# Changing the side chains of a nanobody against a Bacillota regulator

The target was a putative transcriptional regulator from Bacillota, possibly a single domain of it.

Target sequence: MIKFKLDRLLFEKGNMKIPKLQEMSGVNKNTLYAIYKGSITRVDVSVIDRICSALNVQPGDLMEYVKEESADAAQVQSYPFLG

Starting nanobody: EVQLVESGGGLVQPGGSLRLSCAASGRLSSNAPMAWYRQAPGKGRELVAGIFFSGSIGYADSVKGRFTISRDNAKNTLYLQMNSLRPEDTAVYYCVAVDIDSDGDYGMGEDDFAYWGQGTLVTVSS

Predicted structure:
């Protein structure tokens, strides 16, 4: 599945909030929240362009492909790297 | 209403390990962002490790490679495994969670967390 990393990216940019990103990018607030929460299923390439331009990042910093896995498995198990 | 209760703090020698637990009670969504903050004596609170809304995990540079955050949704419990402890890790550690029923984004700054535990003291000293 395609997973957006906007929440982590905004944190790395000094814990930036969606209203500030809206101001910088011109992207509709509801679209930004949908991307942030991972509920979006369709997004215009122009929206990706504006977010990347505003944050000075590449599309690969904003999204990634993750091999599909069960949501139940992810919720039931934590996979500690050290234990 | 959500309550967070930390446990697992104590006195440990440098190089030692501790595992902190945070039991969440009440209605906390399994995707609610959660984190560990700490406050050393005479210093401000700082983010140690967090689990974002997306499930991504982040660490402060000072603890990366030594601390591991994890969540067990079946037990409603957040963990922090702390290895190779150093005197500068001495602090009160707070479990925190975002209220995802609130309007807005779910940042990881100190004022983004609606729920705070009372804290558990970790002392790293010989």
């Amino acid at each position: 599945m395609i997973k957006f990393k906007l929440d982590r990216l905004l944190f790395e940019k000094g814990n930036m909030k969606i209203p500030k990103l809206q101001e910088m990018s011109g992207v509709n607030k509801n679209t930004l929240y949908a991307i942030y929460k991972g509920s979006i299923t369709r997004v215009d390439v122009s929206v990706i362009d504006r977010i990347c331009s505003a944050l000075n990042v590449q599309p690969g910093d904003l999204m990634e492909y993750v091999k599909e896995e069960s949501a139940d498995a992810a919720q039931v198990q934590s996979y500690p790297f050290l234990g | 209403e959500v309550q967070l209760v930390e446990s697992g703090g104590g006195l440990v020698q440098p190089g030692g390990s501790l595992r902190l637990s945070c039991a969440a009670s009440g209605r906390l969504s399994s995707n609610a962002p959660m984190a560990w903050y700490r406050q050393a004596p005479g210093k401000g609170r700082e983010l140690v490790a967090g689990i974002f809304f997306s499930g991504s995990i982040g660490y402060a540079d000072s603890v990366k490679g030594r601390f591991t955050i994890s969540r067990d949704n079946a037990k409603n419990t957040l963990y922090l495994q702390m290895n190779s402890l150093r005197p500068e890790d001495t602090a009160v550690y707070y479990c925190v969670a975002v209220d995802i029923d609130s309007d807005g984004d779910y940042g990881m700054g100190e004022d983004d967390f609606a729920y705070w535990g009372q804290g558990t003291l970790v002392t790293v000293s010989s």

All structures and all shifts in binding described here were predicted by computation, and none was checked by experiment.

## 1. Pro33→Met

Pro33, in the binder's CDR1 (numbering is sequential along each chain), had no stable contact with the target. With methionine there, predicted binding was stronger, and this mutant became the parent for the next change.

Met33 only grazed target Tyr36, but binder Phe53, Ser56 and Ile100 gained packing against target Tyr36, Arg8 and Lys37, respectively. Binder Phe53 and Ser54 lost their backbone hydrogen bonds to target Asp7. The benefit may have come from the loops resettling.

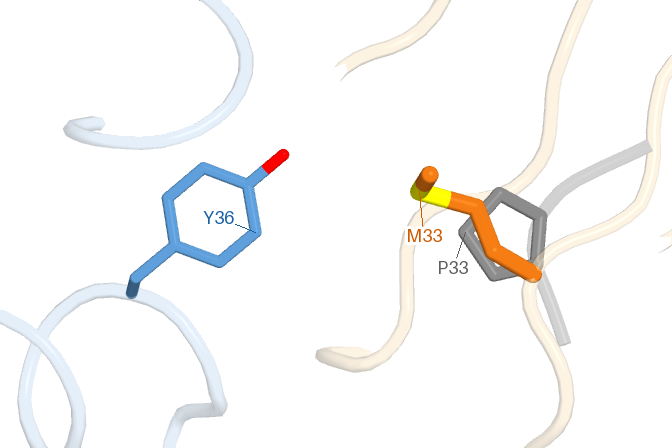
Pro33→Met beside target Tyr36, with the old side chain in gray, the new one in orange and the target in blue. These views use one predicted model apiece and draw its polar contacts as dashes; a bond that most other predictions lack is treated as absent in the text.

## 2. Gly58→Gln

Gly58, in CDR2, made no lasting contact with the target. The glutamine mutant was more likely to bind, by the model, and became the parent, carrying both Met33 and Gln58.

Gln58 lay against target Phe11, and binder Phe52 gained contact with target Tyr36. A long, flexible, neutral side chain probably covered aromatic surface that glycine could not reach.

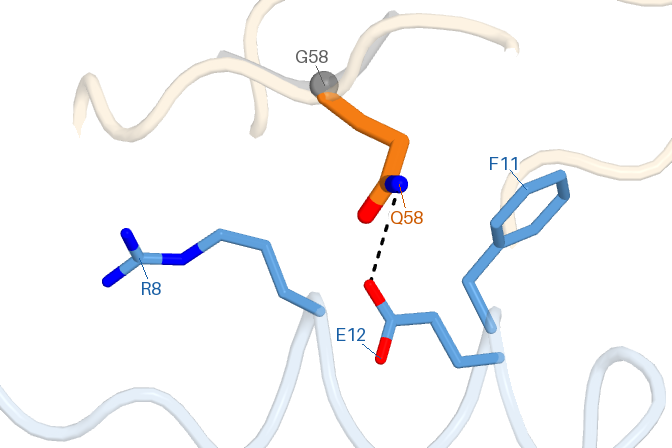
Gly58→Gln with target Arg8, Phe11 and Glu12.

## 3. Gln58→Tyr

The parent's Gln58, resting on target Phe11, was changed to tyrosine. Predicted binding was weaker, so glutamine stayed.

Tyr58 also met Phe11. Aromatic rings often pair well, but this rigid ring may have fitted the site less comfortably than glutamine did.

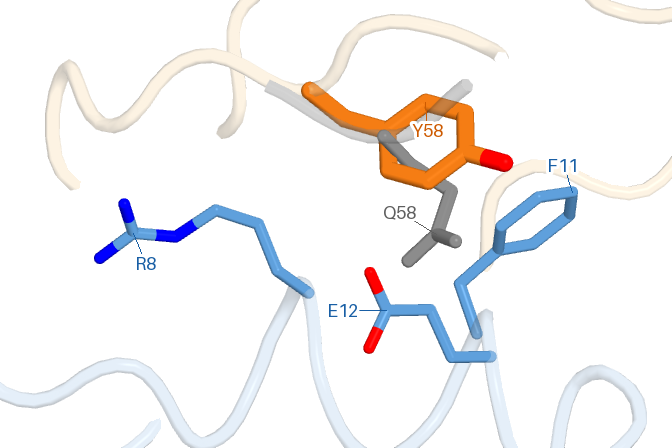
Gln58→Tyr near target Arg8, Phe11 and Glu12.

## 4. Phe52→Leu

Leucine replaced Phe52 of CDR2, whose ring packed against target Asp7, Arg8 and Tyr36. By the model, the mutant was far less likely to bind, and it was dropped.

The complex could not be modelled reliably. Leucine is hydrophobic too, so the loss suggested a need for the ring's size or flat shape.

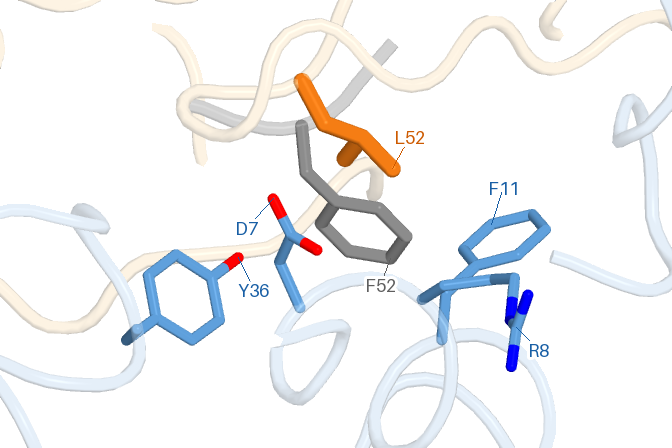
Phe52→Leu among target Asp7, Arg8, Phe11 and Tyr36.

## 5. Ser56→His

Ser56, in CDR2, both touched and hydrogen-bonded to target Arg8. Histidine in its place weakened predicted binding, and the parent was retained.

His56 packed against target Lys5 and Arg8 and hydrogen-bonded to target Asp7, Glu64 and the backbone of Phe4, while binder Phe52 lost contact with target Tyr36. The richer contacts did not explain the result, although burying polar groups can cost more than their new bonds repay.

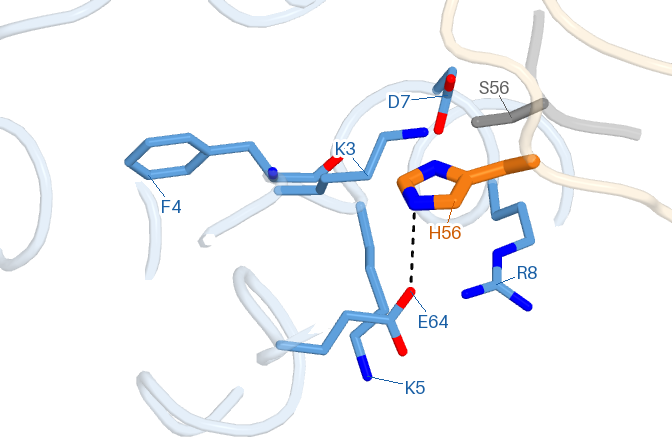
Ser56→His with target Lys3, Phe4, Lys5, Asp7, Arg8 and Glu64.

## 6. Asp105→Ile/Tyr106→Arg

These changes fell in CDR3, where Asp105 touched target Lys17 and Tyr106 lay against target Tyr33, Tyr36 and Lys37. Predicted binding was much weaker, and neither change was kept.

The binder shifted. Ile105 met target Pro19, and Arg106 made only a backbone hydrogen bond to target Tyr36. CDR2 gained contact with target Phe11 but lost its packing on Tyr36 and its hydrogen bond to Arg8. Trading an aromatic ring for a positive charge near Lys37 was a plausible cause, though the pair did not isolate it.

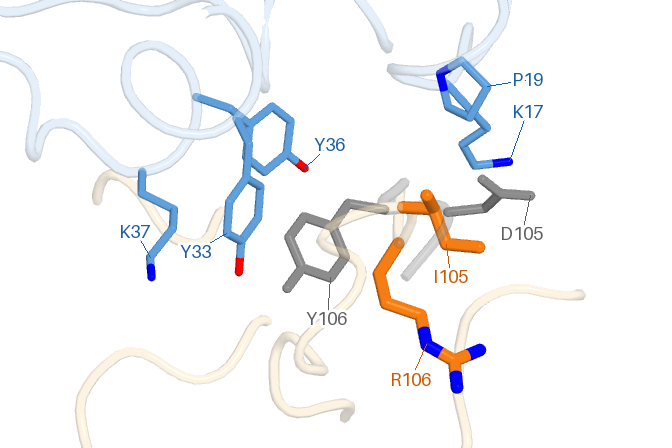
Asp105→Ile/Tyr106→Arg with target Lys17, Pro19, Tyr33, Tyr36 and Lys37.

## 7. Gln58→Ser

Serine was substituted for Gln58, the binder's CDR2 contact with target Phe11. This left the nanobody much less likely to bind, by the model, and the parent stood.

Ser58 scarcely reached Phe11, and binder Phe52 parted from target Tyr36, although binder Tyr106 gained a hydrogen bond to target Lys37. Serine was probably too short to cover the Phe11 ring.

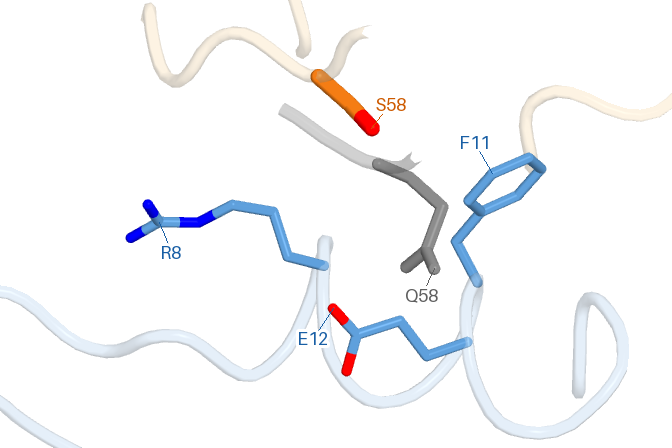
Gln58→Ser beside target Arg8, Phe11 and Glu12.

## 8. Ser54→Asp

Ser54 of CDR2, hydrogen-bonded to target Asp7, became aspartate. Far weaker predicted binding ruled the change out.

No dependable arrangement of the complex emerged. The likely reason was that a hydroxyl able to donate a hydrogen bond had given way to a carboxylate that would repel Asp7.

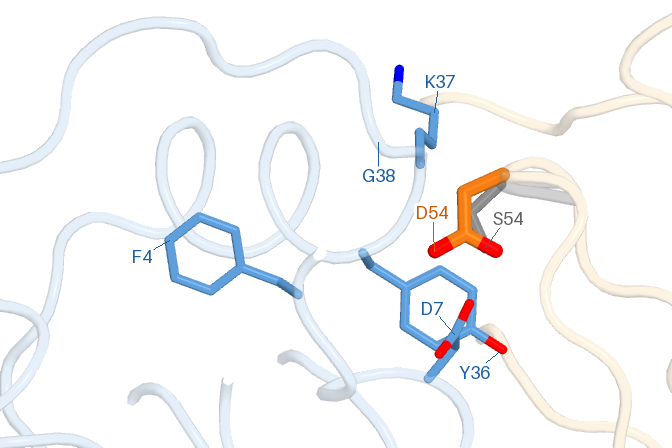
Ser54→Asp laid onto the parent's pose, with target Phe4, Asp7, Tyr36, Lys37 and Gly38.

## 9. Phe52→Ile

Binder Phe52, in contact with target Asp7, Arg8 and Tyr36, was changed to isoleucine. The model rated the mutant far less likely to bind, and phenylalanine remained.

The binder's placement was uncertain. Like leucine, branched isoleucine presumably could not reproduce the broad face of the ring.

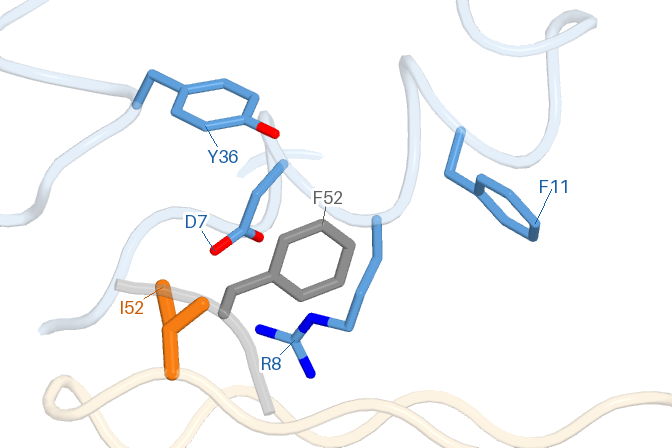
Phe52→Ile superimposed on the parent's pose, with target Asp7, Arg8, Phe11 and Tyr36.

## 10. Phe52→Asn

Asparagine took the place of the same binder ring against target Asp7, Arg8 and Tyr36. Predicted binding weakened sharply, leaving the parent unchanged.

The model gave no trustworthy complex. An amide could in principle hydrogen-bond to the charged residues here, but that apparently did not make up for lost packing.

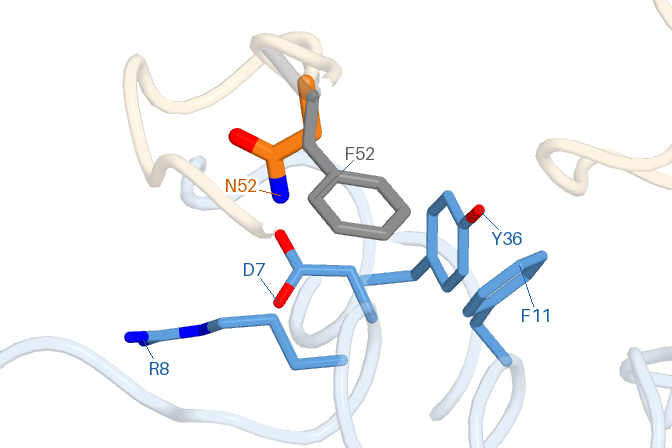
Phe52→Asn laid onto the parent's pose, near target Asp7, Arg8, Phe11 and Tyr36.

## 11. Gln58→Lys

Binder Gln58, lying on target Phe11, was exchanged for lysine. The mutant was less likely to bind, by the model, and was set aside.

Lys58 preserved the Phe11 contact and added a salt bridge to target Glu12. That bridge may not have repaid the cost of drawing charged groups away from water.

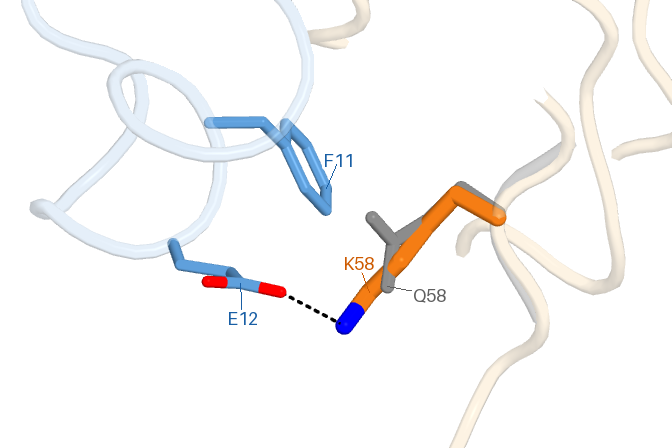
Gln58→Lys with target Phe11 and Glu12, the parent laid onto the mutant's pose.

## 12. Met33→Pro/Gln58→Val

Binder Met33, which brushed target Tyr36, reverted to proline, while Gln58, on target Phe11, became valine. Together they gave much weaker predicted binding, and both were discarded.

Val58 still touched Phe11, but the binder moved. Its Phe52 exchanged target Tyr36 for Phe11, its Ser56 lost the hydrogen bond to target Arg8, and its Tyr106 gained one to target Lys37. The result agreed with the earlier preferences for Met33 and Gln58, but the loss could not be apportioned.

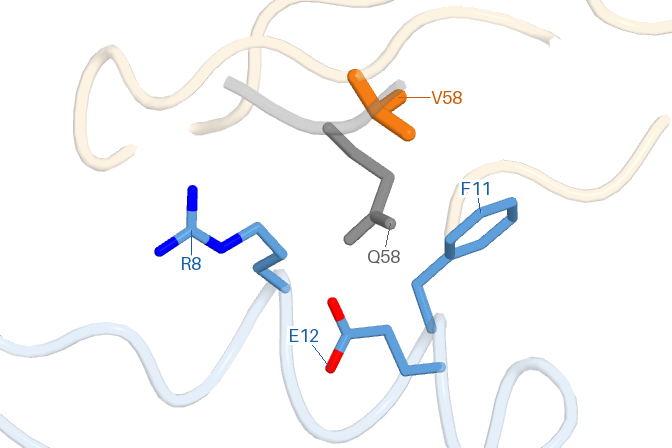
The Gln58→Val change with target Arg8, Phe11 and Glu12.

## 13. Asp112→Glu

Asp112, in CDR3, formed a hydrogen bond with target Asn15 and a salt bridge with target Lys17. With glutamate, the nanobody was far less likely to bind, by the model, so aspartate was kept.

The new contacts could not be assigned with confidence. Glutamate has the same charge but is one methylene longer, which suggested that this site depended on exact reach.

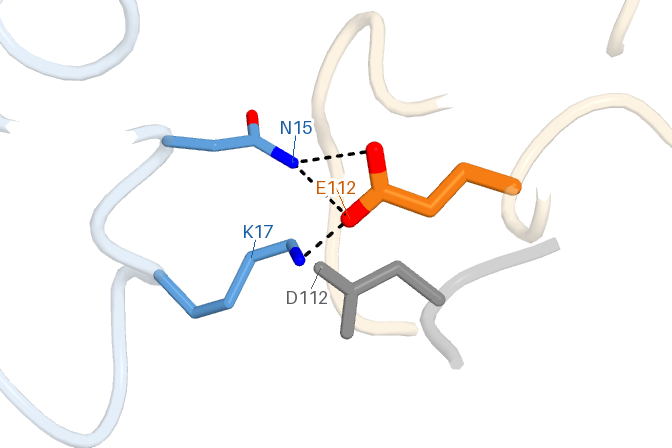
Asp112→Glu beside target Asn15 and Lys17.

## 14. Gly107→Tyr/Met108→Ser

In CDR3, Gly107 lightly touched target Asn15, Lys17 and Tyr36, while Met108 packed against target Phe11 and made a backbone hydrogen bond to Asn15. Changing them to tyrosine and serine greatly weakened predicted binding, and the parent was retained.

No well-defined complex was predicted. Tyrosine may have crowded a tight spot, serine may have left Phe11 uncovered, or both.

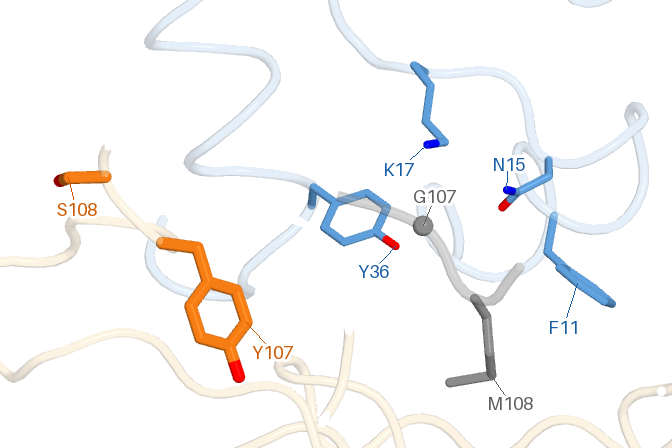
Gly107→Tyr/Met108→Ser laid onto the parent's pose, with target Phe11, Asn15, Lys17 and Tyr36.

## 15. Asp105→Gly

Glycine removed the side chain of binder Asp105, which leaned on target Lys17. Predicted binding was about the same, and the change was not adopted.

Gly105 had no persistent contact, but the binder shifted and its Gly107 gained a backbone hydrogen bond to target Tyr36. Either the aspartate contributed little or the new bond offset its loss.

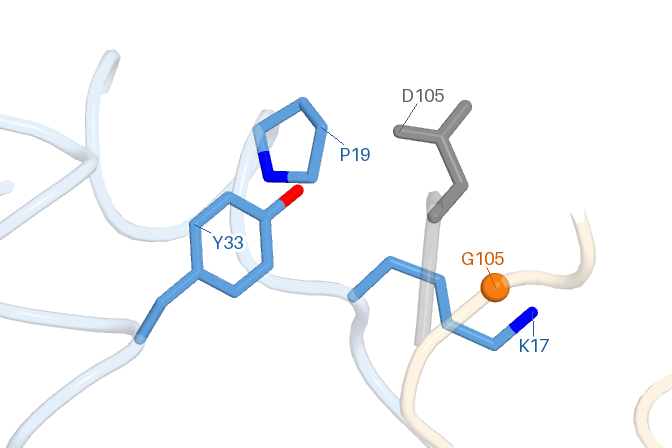
Asp105→Gly near target Lys17, Pro19 and Tyr33.

## 16. Val98→Leu/Ile100→Pro

Of these CDR3 residues, Val98 had no regular contact with the target, and Ile100 rested against target Lys37. The double mutant was more likely to bind, by the model, and became the parent.

Leu98 likewise made no stable target contact, and Pro100 only skimmed Lys37. However, binder Met33 now packed against target Tyr36, and binder Tyr106 hydrogen-bonded to Lys37. The gain was probably indirect, perhaps from proline stiffening the loop or leucine improving internal packing, but neither change was tested alone.

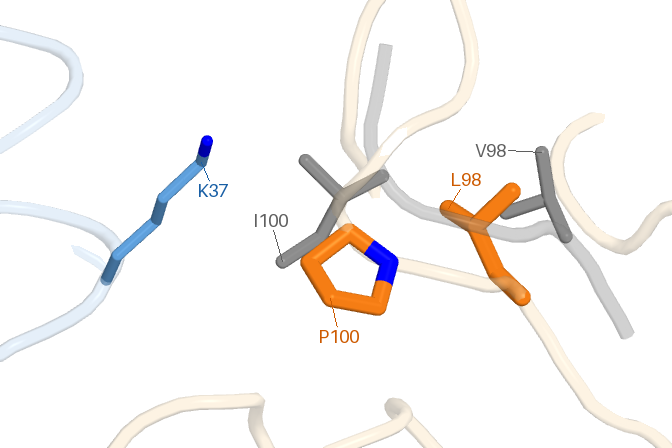
Val98→Leu/Ile100→Pro with target Lys37.

## 17. Phe52→Leu

In the new parent, Phe52 lay against target Asp7 and Arg8. Leucine made predicted binding much weaker in this background too, and was rejected.

Leu52 touched the same residues. Binder Ser54 gained a backbone hydrogen bond to Asp7, and binder Pro100 settled on target Lys37, but the hydrogen bonds from binder Ser56 to Arg8 and from binder Tyr106 to Lys37 disappeared. The ring may have helped to position the wider interface.

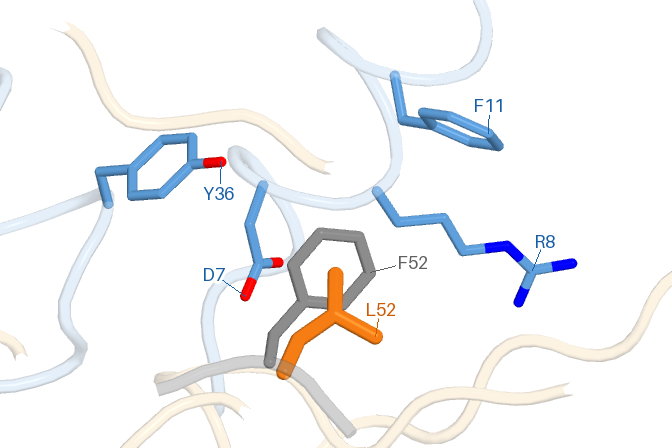
Phe52→Leu in the new parent, with target Asp7, Arg8, Phe11 and Tyr36.

## 18. Asp105→Pro

Binder Asp105, now touching target Lys17 and Pro19, was changed to proline. By the model, the mutant was about as likely to bind as the parent, which was kept.

Pro105 made the same contacts, suggesting that a negative charge was dispensable here despite the neighboring lysine.

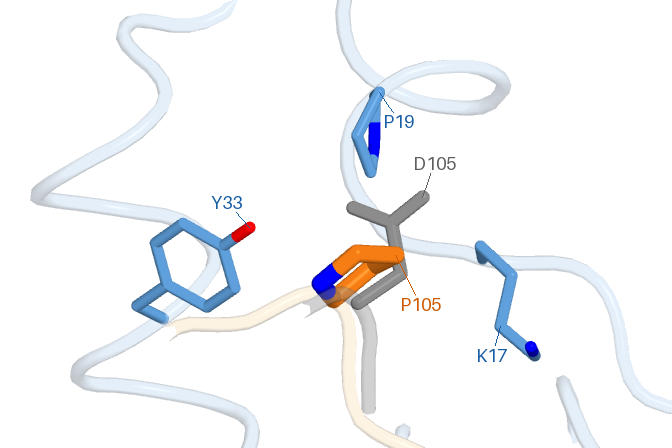
Asp105→Pro beside target Lys17, Pro19 and Tyr33.

## The resulting design and the target's preferences

The best design was mutant 16, which carried Pro33→Met/Gly58→Gln/Val98→Leu/Ile100→Pro. Its predicted binding was far stronger than that of the starting nanobody, and its interface was modelled with confidence.

Final sequence: EVQLVESGGGLVQPGGSLRLSCAASGRLSSNAMMAWYRQAPGKGRELVAGIFFSGSIQYADSVKGRFTISRDNAKNTLYLQMNSLRPEDTAVYYCVALDPDSDGDYGMGEDDFAYWGQGTLVTVSS

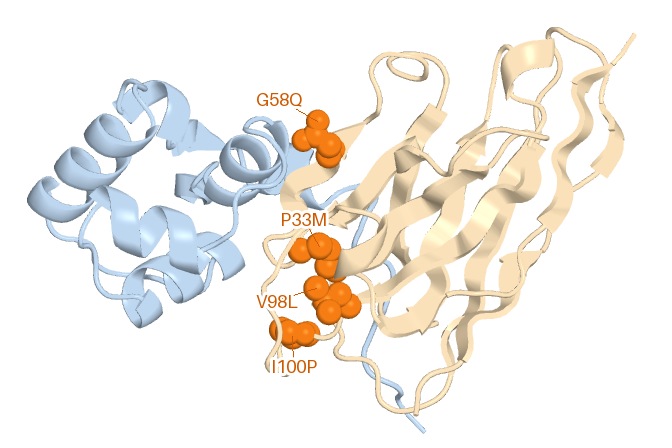
The whole final complex, with the target in pale blue, the binder in pale orange and the side chains that differ from the start as orange spheres.

The predictions favored a binder that covered the target's aromatic side chains. Target Phe11 was met by framework Leu47, Met108 and Gln58, and at position 58 a long, neutral, flexible residue did better than a small, aromatic or positive one. Target Tyr36 was met by binder Met33, Phe53 and Tyr106, with both rings also reaching target Lys37. Against target Asp7 and Arg8, phenylalanine at binder position 52 was strongly preferred to leucine, isoleucine or asparagine.

At the polar contacts, the predictions favored short binder side chains: Ser54 for target Asp7, Ser56 for target Arg8, and Asp112 for target Asn15 and Lys17. Within CDR3, Leu98 and Pro100 helped as a pair, while position 105 tolerated glycine or proline.

The changes to avoid, by the model, were losing the ring at 52, placing an acid at 54, lengthening the acid at 112, and the paired replacements that removed Tyr106 or Gly107 and Met108. Extra hydrogen bonds or a salt bridge, as with His56 and Lys58, did not guarantee stronger predicted binding.